Antibody Fv design against a Streptomyces STAS domain-containing protein

The site on this Streptomyces STAS domain-containing protein mixes greasy and charged chemistry. Its helices expose tyrosine, leucine and histidine side chains among arginines and glutamates, and a neighbouring glycine–alanine loop offers little but backbone. A binder has to cover the nonpolar surface without stranding the polar groups around it.

Target sequence: MWVIRLWGDFDAHSIHVVERVSYEVLRSSVAPVVFDLRQVTFVNTALLNHLIALRLHRRVGLVGADRLMRLMIEVSGAALPVFVDLAAARSALSADEAPEA

Starting Fv: VH: DVQLQESGPSLVKPSQTLSLTCSVTGDSVSRNPWSWIRKFPGNRLEYMGYVDSAGNAFYNPSLKSRISITRDTSKNQYYLDLNSVTTEDTATYYCANGSLEYWGQGTLVTVSA VL: DIVLTQSPATLSVTPGNSVSLSCRASQSVFKALHWYQQKSHESPRLLIKFADTLESGIPSRFSGSGSGTDFTLSINSVETEDFGMYFCQQSYNLPFTFGGGTKLEIK

This is the structural model for those sequences.
């Protein structure tokens, strides 16, 4: 399981940093990815849209999504699980991991 | 191995609904997103949409009012319905997984009076 | 939608020679660009994922490069089995989009 920890504000101007890290992880590994948002102070639909596209390639989960982020996920209709902590995420995502043939 | 196979009619009349089934083996329809793609005469490919692991769908805005993608997890199948077809919907239709790594063989659907 | 422009539309090559195919995106797609081969009466076959990562089971004479808007598929020493259509596809934004294709044919 990969963990991508984010700090600060993320919008359309700053999301490219997250995108670059995300695609490098996807190129180098098939493992599930968890985004740790516990230190994030602001997000908008830029992060959500990135996660929506990313989850077609990998299992993606979140830790530390606040009430607003969770509402945006619900409104989007996308399957993006939010976990209470990294241990819960690791347990859930590793249990569902199937090796490719 | 993951395998996908399209099935359905090869001929549909204008104004009717085109309905296709994708049967999946080697993976679960409930665990991953699953996609539909079509290829028009002249080699133009169009991504139509997906159904995800929660049963929610995304539709290409070009098709939004006409398209439905659903699934039946007990049969390990997912479906495409395209309403109000015209001759411009004549294409080879493919099912595929979310990352478009695994594709079905494709089925040609002709829309003709 | 993100437009992918492939060039040339047709490429004639003698087996044993090397070729490069181009894909240009209308905006940055970072590394979320993939290459497919499609032969007559077959489904698309993934060759290269994430711009430069060779799919399992694909011969090493295929390689990919690029990032952002400009991408290249290279075939080193083309074999007769390589003739057919080649498409690029982006997975940066929904809907996913495909290039118009390059036909690789025998000279």
């Amino acid at each position: 399981m990969w963990v991508i920890r984010l700090w600060g504000d993320f919008d359309a101007h700053s999301i490219h940093v997250v995108e670059r890290v995300s695609y490098e992880v996807l190129r180098s590994s098939v493992a599930p990815v968890v985004f740790d948002l516990r230190q994030v102070t602001f997000v908008n639909t830029a992060l959500l849209n990135h996660l929506i596209a990313l989850r077609l390639h990998r299992r993606v989960g979140l830790v530390g999504a606040d009430r607003l982020m969770r509402l945006m996920i619900e409104v989007s209709g996308a399957a993006l699980p939010v976990f209470v902590d990294l241990a819960a995420a690791r347990s859930a995502l590793s249990a569902d991991e199937a090796p490719e043939a | 191995d993951v395998q996908l196979q399209e099935s359905g009619p090869s001929l549909v009349k204008p104004s009717q609904t085109l309905s296709l089934t994708c049967s999946v083996t080697g993976d679960s329809v409930s665990r991953n997103p699953w996609s539909w793609i079509r290829k028009f005469p002249g080699n133009r490919l169009e991504y139509m949409g997906y159904v995800d692991s929660a049963g929610n769908a995304f539709y290409n805005p070009s098709l939004k009012s006409r398209i439905s993608i659903t699934r039946d997890t007990s049969k390990n199948q997912y479906y495409l319905d395209l309403n109000s077809v015209t001759t411009e919907d004549t294409a080879t239709y493919y099912c595929a997984n979310g990352s478009l790594e695994y594709w079905g063989q494709g089925t040609l659907v002709t829309v003709s009076a | 939608d993100i437009v992918l422009t492939q060039s040339p539309a047709t490429l004639s090559v003698t087996p044993g020679n090397s070729v490069s195919l181009s894909c240009r995106a209308s905006q940055s797609v970072f590394k979320a660009l993939h290459w497919y081969q499609q032969k007559s009466h077959e489904s698309p076959r993934l060759l290269i994922k994430f711009a430069d990562t060779l799919e399992s089971g694909i011969p090493s004479r295929f390689s990919g490069s690029g990032s952002g808007t400009d991408f290249t598929l290279s075939i080193n020493s083309v074999e007769t089995e390589d003739f057919g259509m080649y498409f690029c596809q982006q997975s940066y934004n929904l809907p996913f989009t495909f290039g118009g294709g390059t036909k690789l044919e025998i000279k």

All structures here are models, and every change in binding is a computed estimate with no experiment behind it. Antibody residues carry H: for the heavy chain or L: for the light chain, and unprefixed residues belong to the target. Numbering runs sequentially along each chain as shown. Each mutant is built on and compared with the parent, the best design up to that point.

Mutant 1. L:F30G makes predicted affinity fall sharply. In the parent, this CDR-L1 phenylalanine lies against H16, E19 and Y23 along a target helix. The mutant has no reliable docked model, probably because glycine leaves that surface uncovered and loosens the loop.

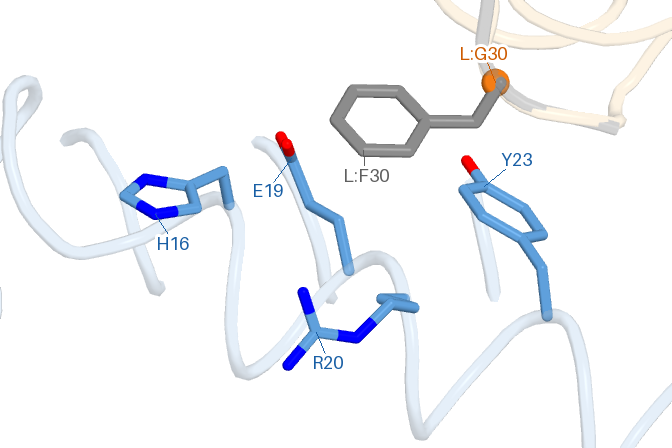
L:F30G overlaid on the parent's pose near H16, E19, R20 and Y23, with the old side chain gray, the new one orange and target residues blue. Each close-up shows one of several predicted models, with close polar atoms joined by dashes; the description keeps to bonds found in a majority of the models.

Mutant 2. H:Y102S/L:S91R ranks far worse. L:S91 in CDR-L3 touches H57 and hydrogen-bonds to it, while H:Y102 in CDR-H3 has no consistent target contact. The new complex cannot be placed with confidence. Arginine may be too long for the serine's space, but the heavy-chain replacement could also contribute.

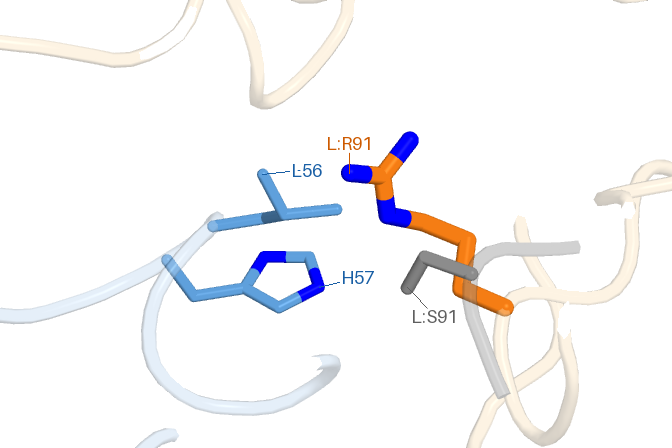
L:S91R beside L56 and H57.

Mutant 3. L:F50H/L:F96M is expected to be a much weaker binder. L:F50 in CDR-L2 nestles among Y23, L26, R27 and H57, and L:F96 in CDR-L3 rests on L56. A smaller, polar ring and a flexible methionine plausibly fit these surfaces less well, though the docking is too uncertain to show which matters.

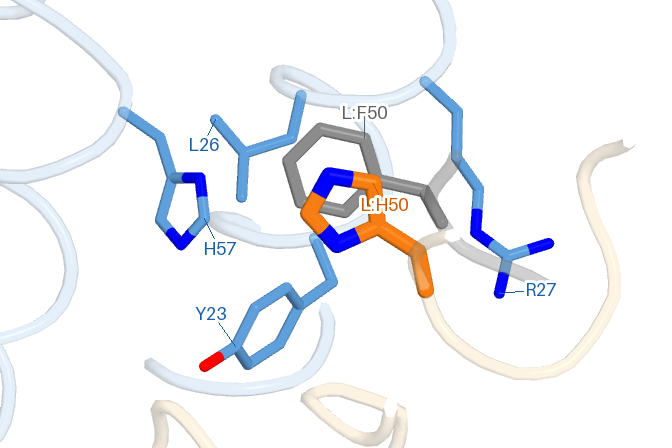
L:F50H with Y23, L26, R27 and H57.

Mutant 4. With H:S53L, predicted affinity falls. The CDR-H2 serine only grazes A79, and leucine brushes R55, R59 and A79 without settling against them. Meanwhile H:Y50 loses its packing against R55. The added bulk seems to disturb a neighbouring contact while gaining little itself.

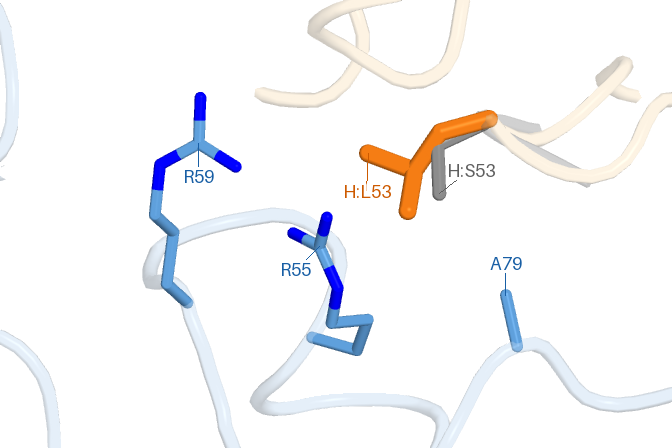
H:S53L near R55, R59 and A79.

Mutant 5. H:Y50L/L:F50Y ranks well below the parent, with no dependable pose. H:Y50 in CDR-H2 lies against R55 and L56 and hydrogen-bonds to R55, a bond that leucine's side chain cannot make. Tyrosine at L:50 keeps the ring but brings a hydroxyl into a closely surrounded spot. Either could be responsible.

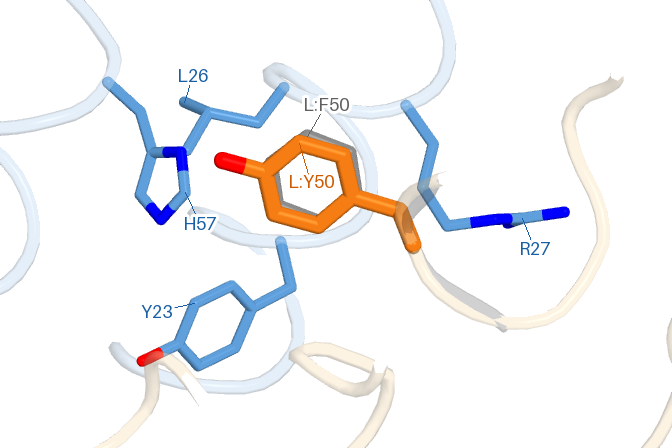
L:F50Y overlaid on the parent's pose among Y23, L26, R27 and H57.

Mutant 6. For H:G98E, predicted affinity drops steeply. This CDR-H3 glycine makes only glancing contact with L56, and the mutant's binding mode is unresolved. The position may lack room for a side chain, or the short loop may need a backbone shape that glycine permits.

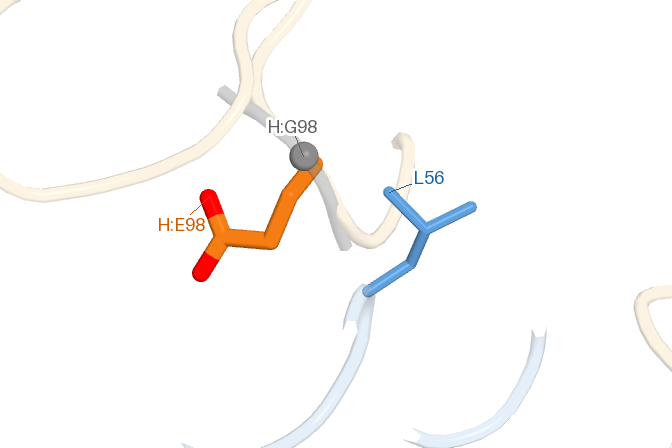
H:G98E next to L56.

Mutant 7. L:Y92V gives a far weaker predicted binder. The CDR-L3 tyrosine leans on E19 and Y23 and hydrogen-bonds to E19. Valine is short and has no donor for the carboxylate, which may be why no convincing complex emerges.

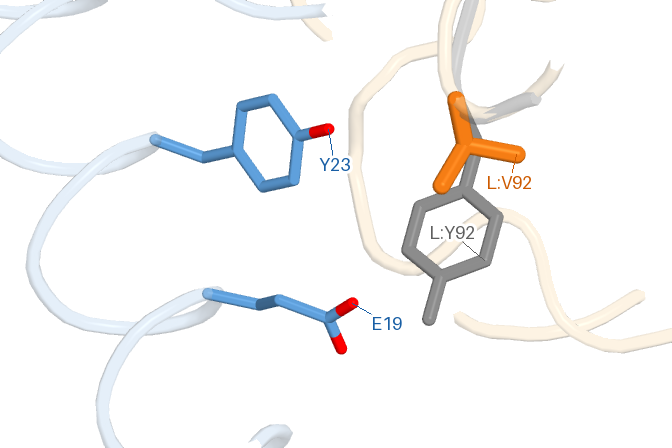
L:Y92V facing E19 and Y23.

Mutant 8. L:Y92L also ranks far worse and leaves the pose uncertain. Leucine offers more nonpolar surface than valine but still cannot replace the tyrosine's bond to E19. Together, these mutants suggest that greasy bulk alone is insufficient here.

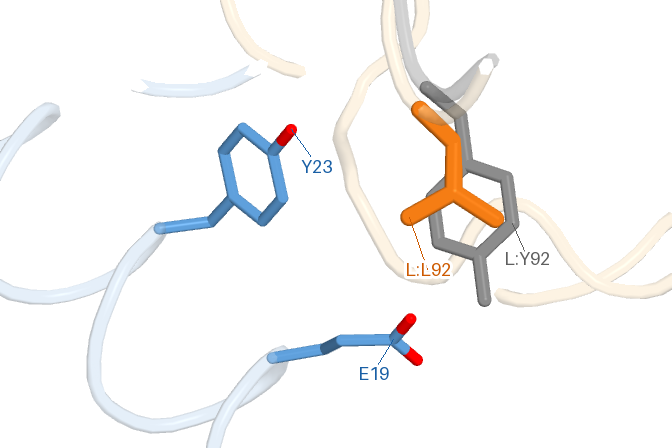
L:Y92L facing E19 and Y23.

Mutant 9. Under H:R31H/H:P33F, predicted affinity falls a long way. In CDR-H1, H:R31 touches D96 but sits near the like-charged R59, and H:P33 rests on L56. Histidine should ease the repulsion, while phenylalanine swaps a compact, rigid residue for a large ring. Without a trustworthy pose or single replacements, their effects cannot be separated.

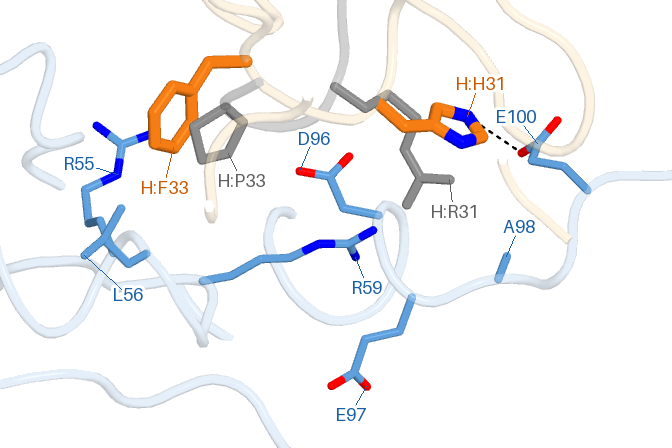
H:R31H/H:P33F with nearby target residues including R55, L56, R59 and D96.

Mutant 10. H:Y50M/H:N56L is expected to bind much more weakly, and its placement is unclear. The parent's H:Y50 hydrogen-bonds to R55, and H:N56, also in CDR-H2, to the backbone of G77. Both become nonpolar side chains, which probably leaves those target groups without good partners.

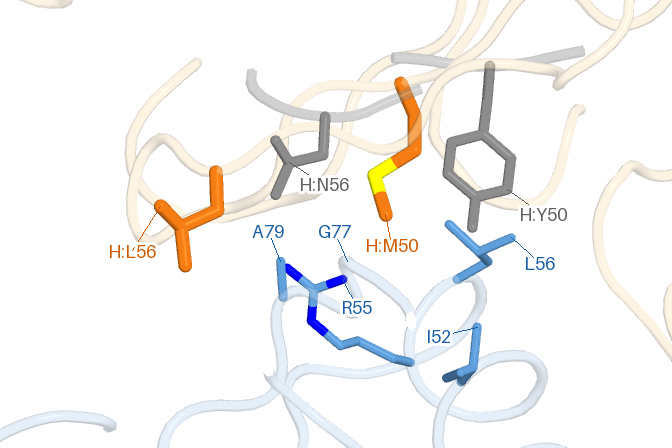
H:Y50M/H:N56L with I52, R55, L56, G77 and A79.

Mutant 11. H:A54L/H:G98V ranks far below the parent. H:A54 in CDR-H2 just reaches A79, as H:G98 just reaches L56. Enlarging both yields no credible complex, so a light contact need not mean there is space to fill. Mutant 6 casts suspicion on H:98, but leucine is not tested alone.

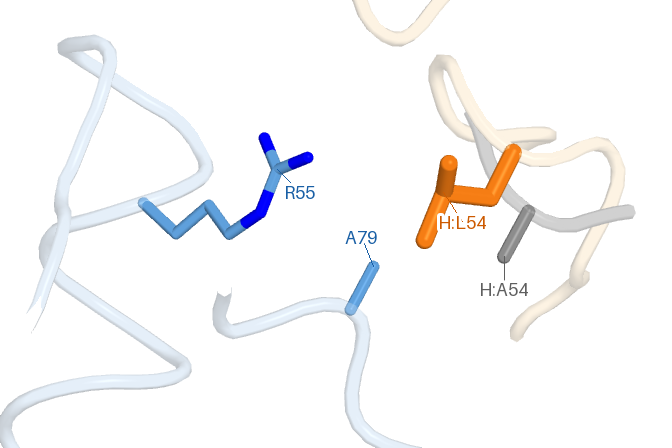
H:A54L near R55 and A79.

Mutant 12. With H:S99G, predicted affinity rises. The CDR-H3 serine touches H57 and forms a backbone-to-backbone hydrogen bond with L56. Glycine gives up the H57 contact and keeps the bond. The contacts alone do not explain the gain, though glycine may let the loop fit with less strain. This mutant becomes the parent.

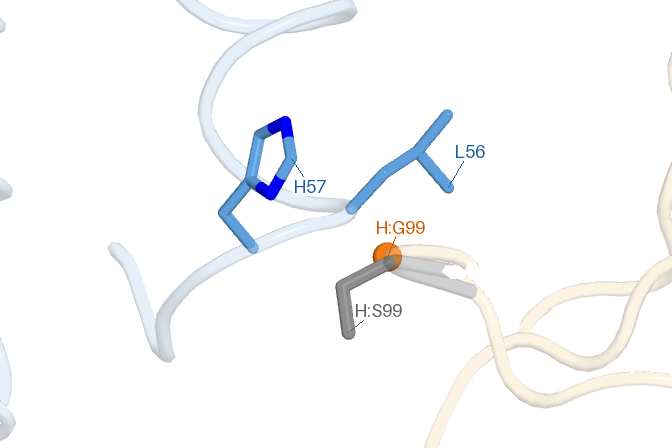
H:S99G beside L56 and H57.

Mutant 13. H:Y50D/H:G98K ranks far worse than the new parent and finds no reliable pose. Aspartate could in principle pair with R55, but it removes the ring that covers L56. Lysine adds length and charge where glycine only skims L56. Both are plausible causes.

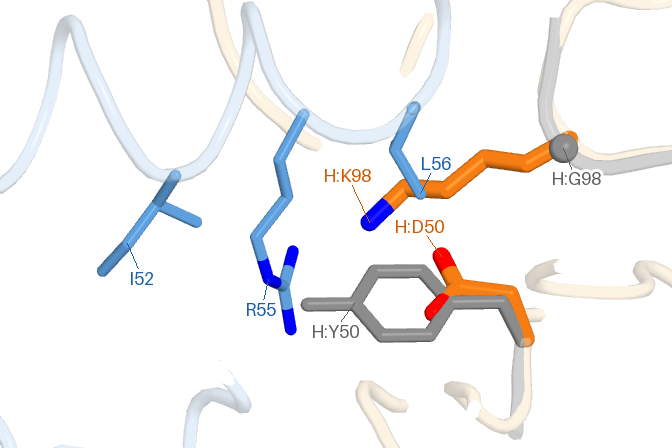
H:Y50D/H:G98K overlaid on the parent's pose near I52, R55 and L56.

Mutant 14. H:G98A is expected to be a far weaker binder. Adding only a methyl group near L56 is enough to make the docking uncertain. Charge therefore seems unnecessary to explain mutant 6, and tight space or a glycine-dependent backbone would fit every replacement tried here.

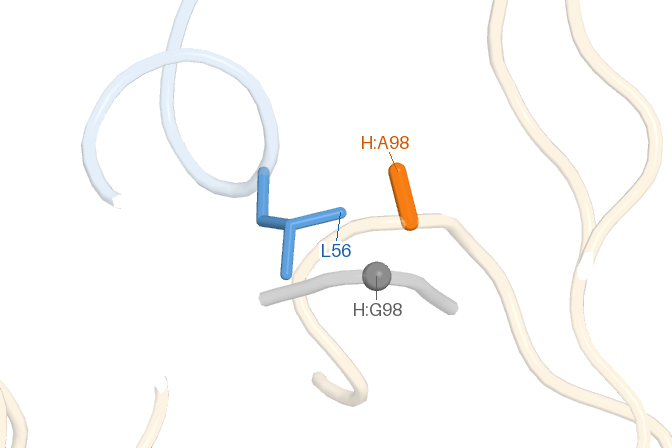
H:G98A next to L56.

Mutant 15. L:H34P lowers predicted affinity. The histidine at the end of CDR-L1 lightly touches H57, and proline makes no lasting target contact. Packing is also lost between L:F30 and H16, L:S91 and H57, and L:Y92 and Y23. Proline may distort the strand that supports these loops.

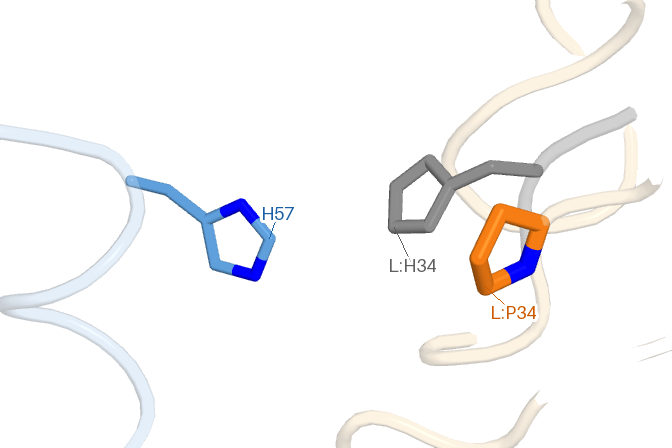
L:H34P near H57.

Mutant 16. H:D52N ranks better. The CDR-H2 aspartate forms a salt bridge with R55 and a hydrogen bond to the A79 backbone, whereas asparagine bonds to the backbone of G77 and A78. R55 leaves H:Y50 and hydrogen-bonds to H:N32 and the H:R31 backbone, and L:F30 gains contact with R20. An amide can donate as well as accept hydrogen bonds, which may suit this loop well enough to outweigh the lost salt bridge. The mutant becomes the parent.

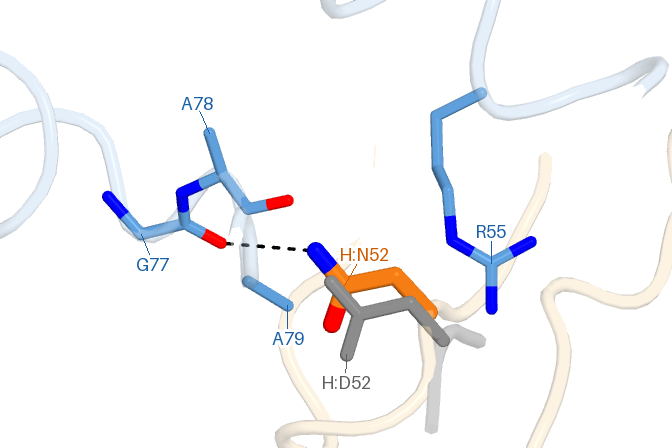
H:D52N with R55, G77, A78 and A79.

Mutant 17. L:K31L/L:Y92R is expected to be a stronger binder. In CDR-L1, lysine touches E24 but sits close to the positive R27, while leucine lies against Y23, E24 and R27 without that repulsion. Arginine at L:92 trades the tyrosine's packing and hydrogen bond for a salt bridge with E19, supplying the polar partner that valine and leucine lack. Either replacement or both may produce the gain, and the pair is carried forward.

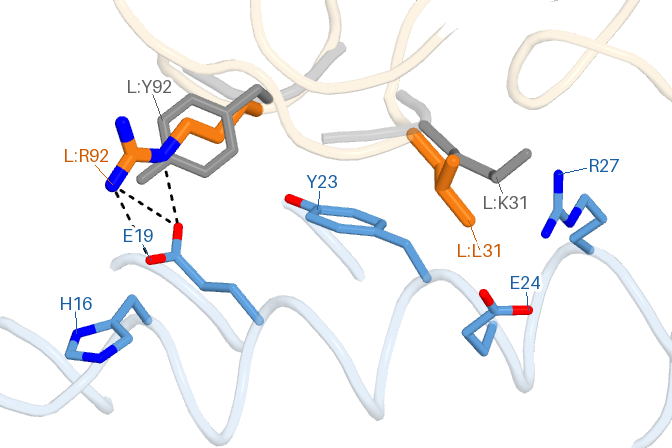
L:K31L/L:Y92R along H16, E19, Y23, E24 and R27.

Mutant 18. L:D52Q leaves predicted affinity about level. The CDR-L2 aspartate forms a salt bridge with R27. Glutamine still lies against R27 and hydrogen-bonds to it, while L:T53 gains a bond to its backbone. The neutral bonds appear to compensate for the ion pair, and the parent is retained.

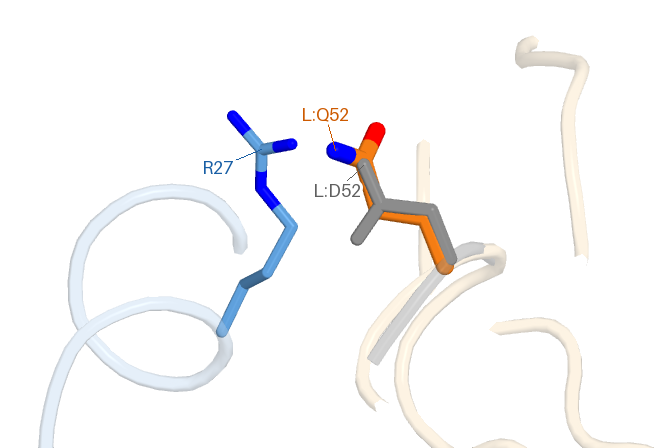
L:D52Q beside R27.

The best design is mutant 17, which carries H:D52N/H:S99G/L:K31L/L:Y92R. It ranks far better than the starting Fv, and its interface is modelled with confidence.

Final Fv: VH: DVQLQESGPSLVKPSQTLSLTCSVTGDSVSRNPWSWIRKFPGNRLEYMGYVNSAGNAFYNPSLKSRISITRDTSKNQYYLDLNSVTTEDTATYYCANGGLEYWGQGTLVTVSA VL: DIVLTQSPATLSVTPGNSVSLSCRASQSVFLALHWYQQKSHESPRLLIKFADTLESGIPSRFSGSGSGTDFTLSINSVETEDFGMYFCQQSRNLPFTFGGGTKLEIK

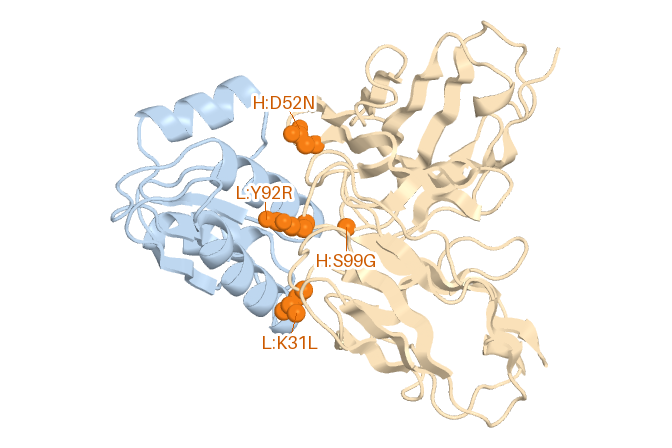
The final complex, with the target pale blue, the binder pale orange and side chains that differ from the start as orange spheres.

On the helix bearing Y23, the predictions favor broad nonpolar cover with polar partners for the charges. L:F30 supplies a ring whose removal is costly, and L:F50 spans Y23, L26, R27 and H57, though it is only replaced in pairs. E19 appears to want a long hydrogen-bond donor at L:92, with arginine preferred in combination with leucine at L:31. R27 accepts either aspartate or glutamine at L:52.

Around L56, the favored design keeps H:P33, H:Y50, L:L94 and L:F96 as a nonpolar surround, with the small L:S91 bonding to H57. Glycine is preferred at both H:98 and H:99, where the backbone of the latter bonds to L56. The G77–A79 loop is served by asparagines at H:52 and H:56, and R55 by hydrogen bonds from CDR-H1. The predictions argue against a side chain at H:98, leucine at H:53, proline at L:34 and purely aliphatic residues at L:92.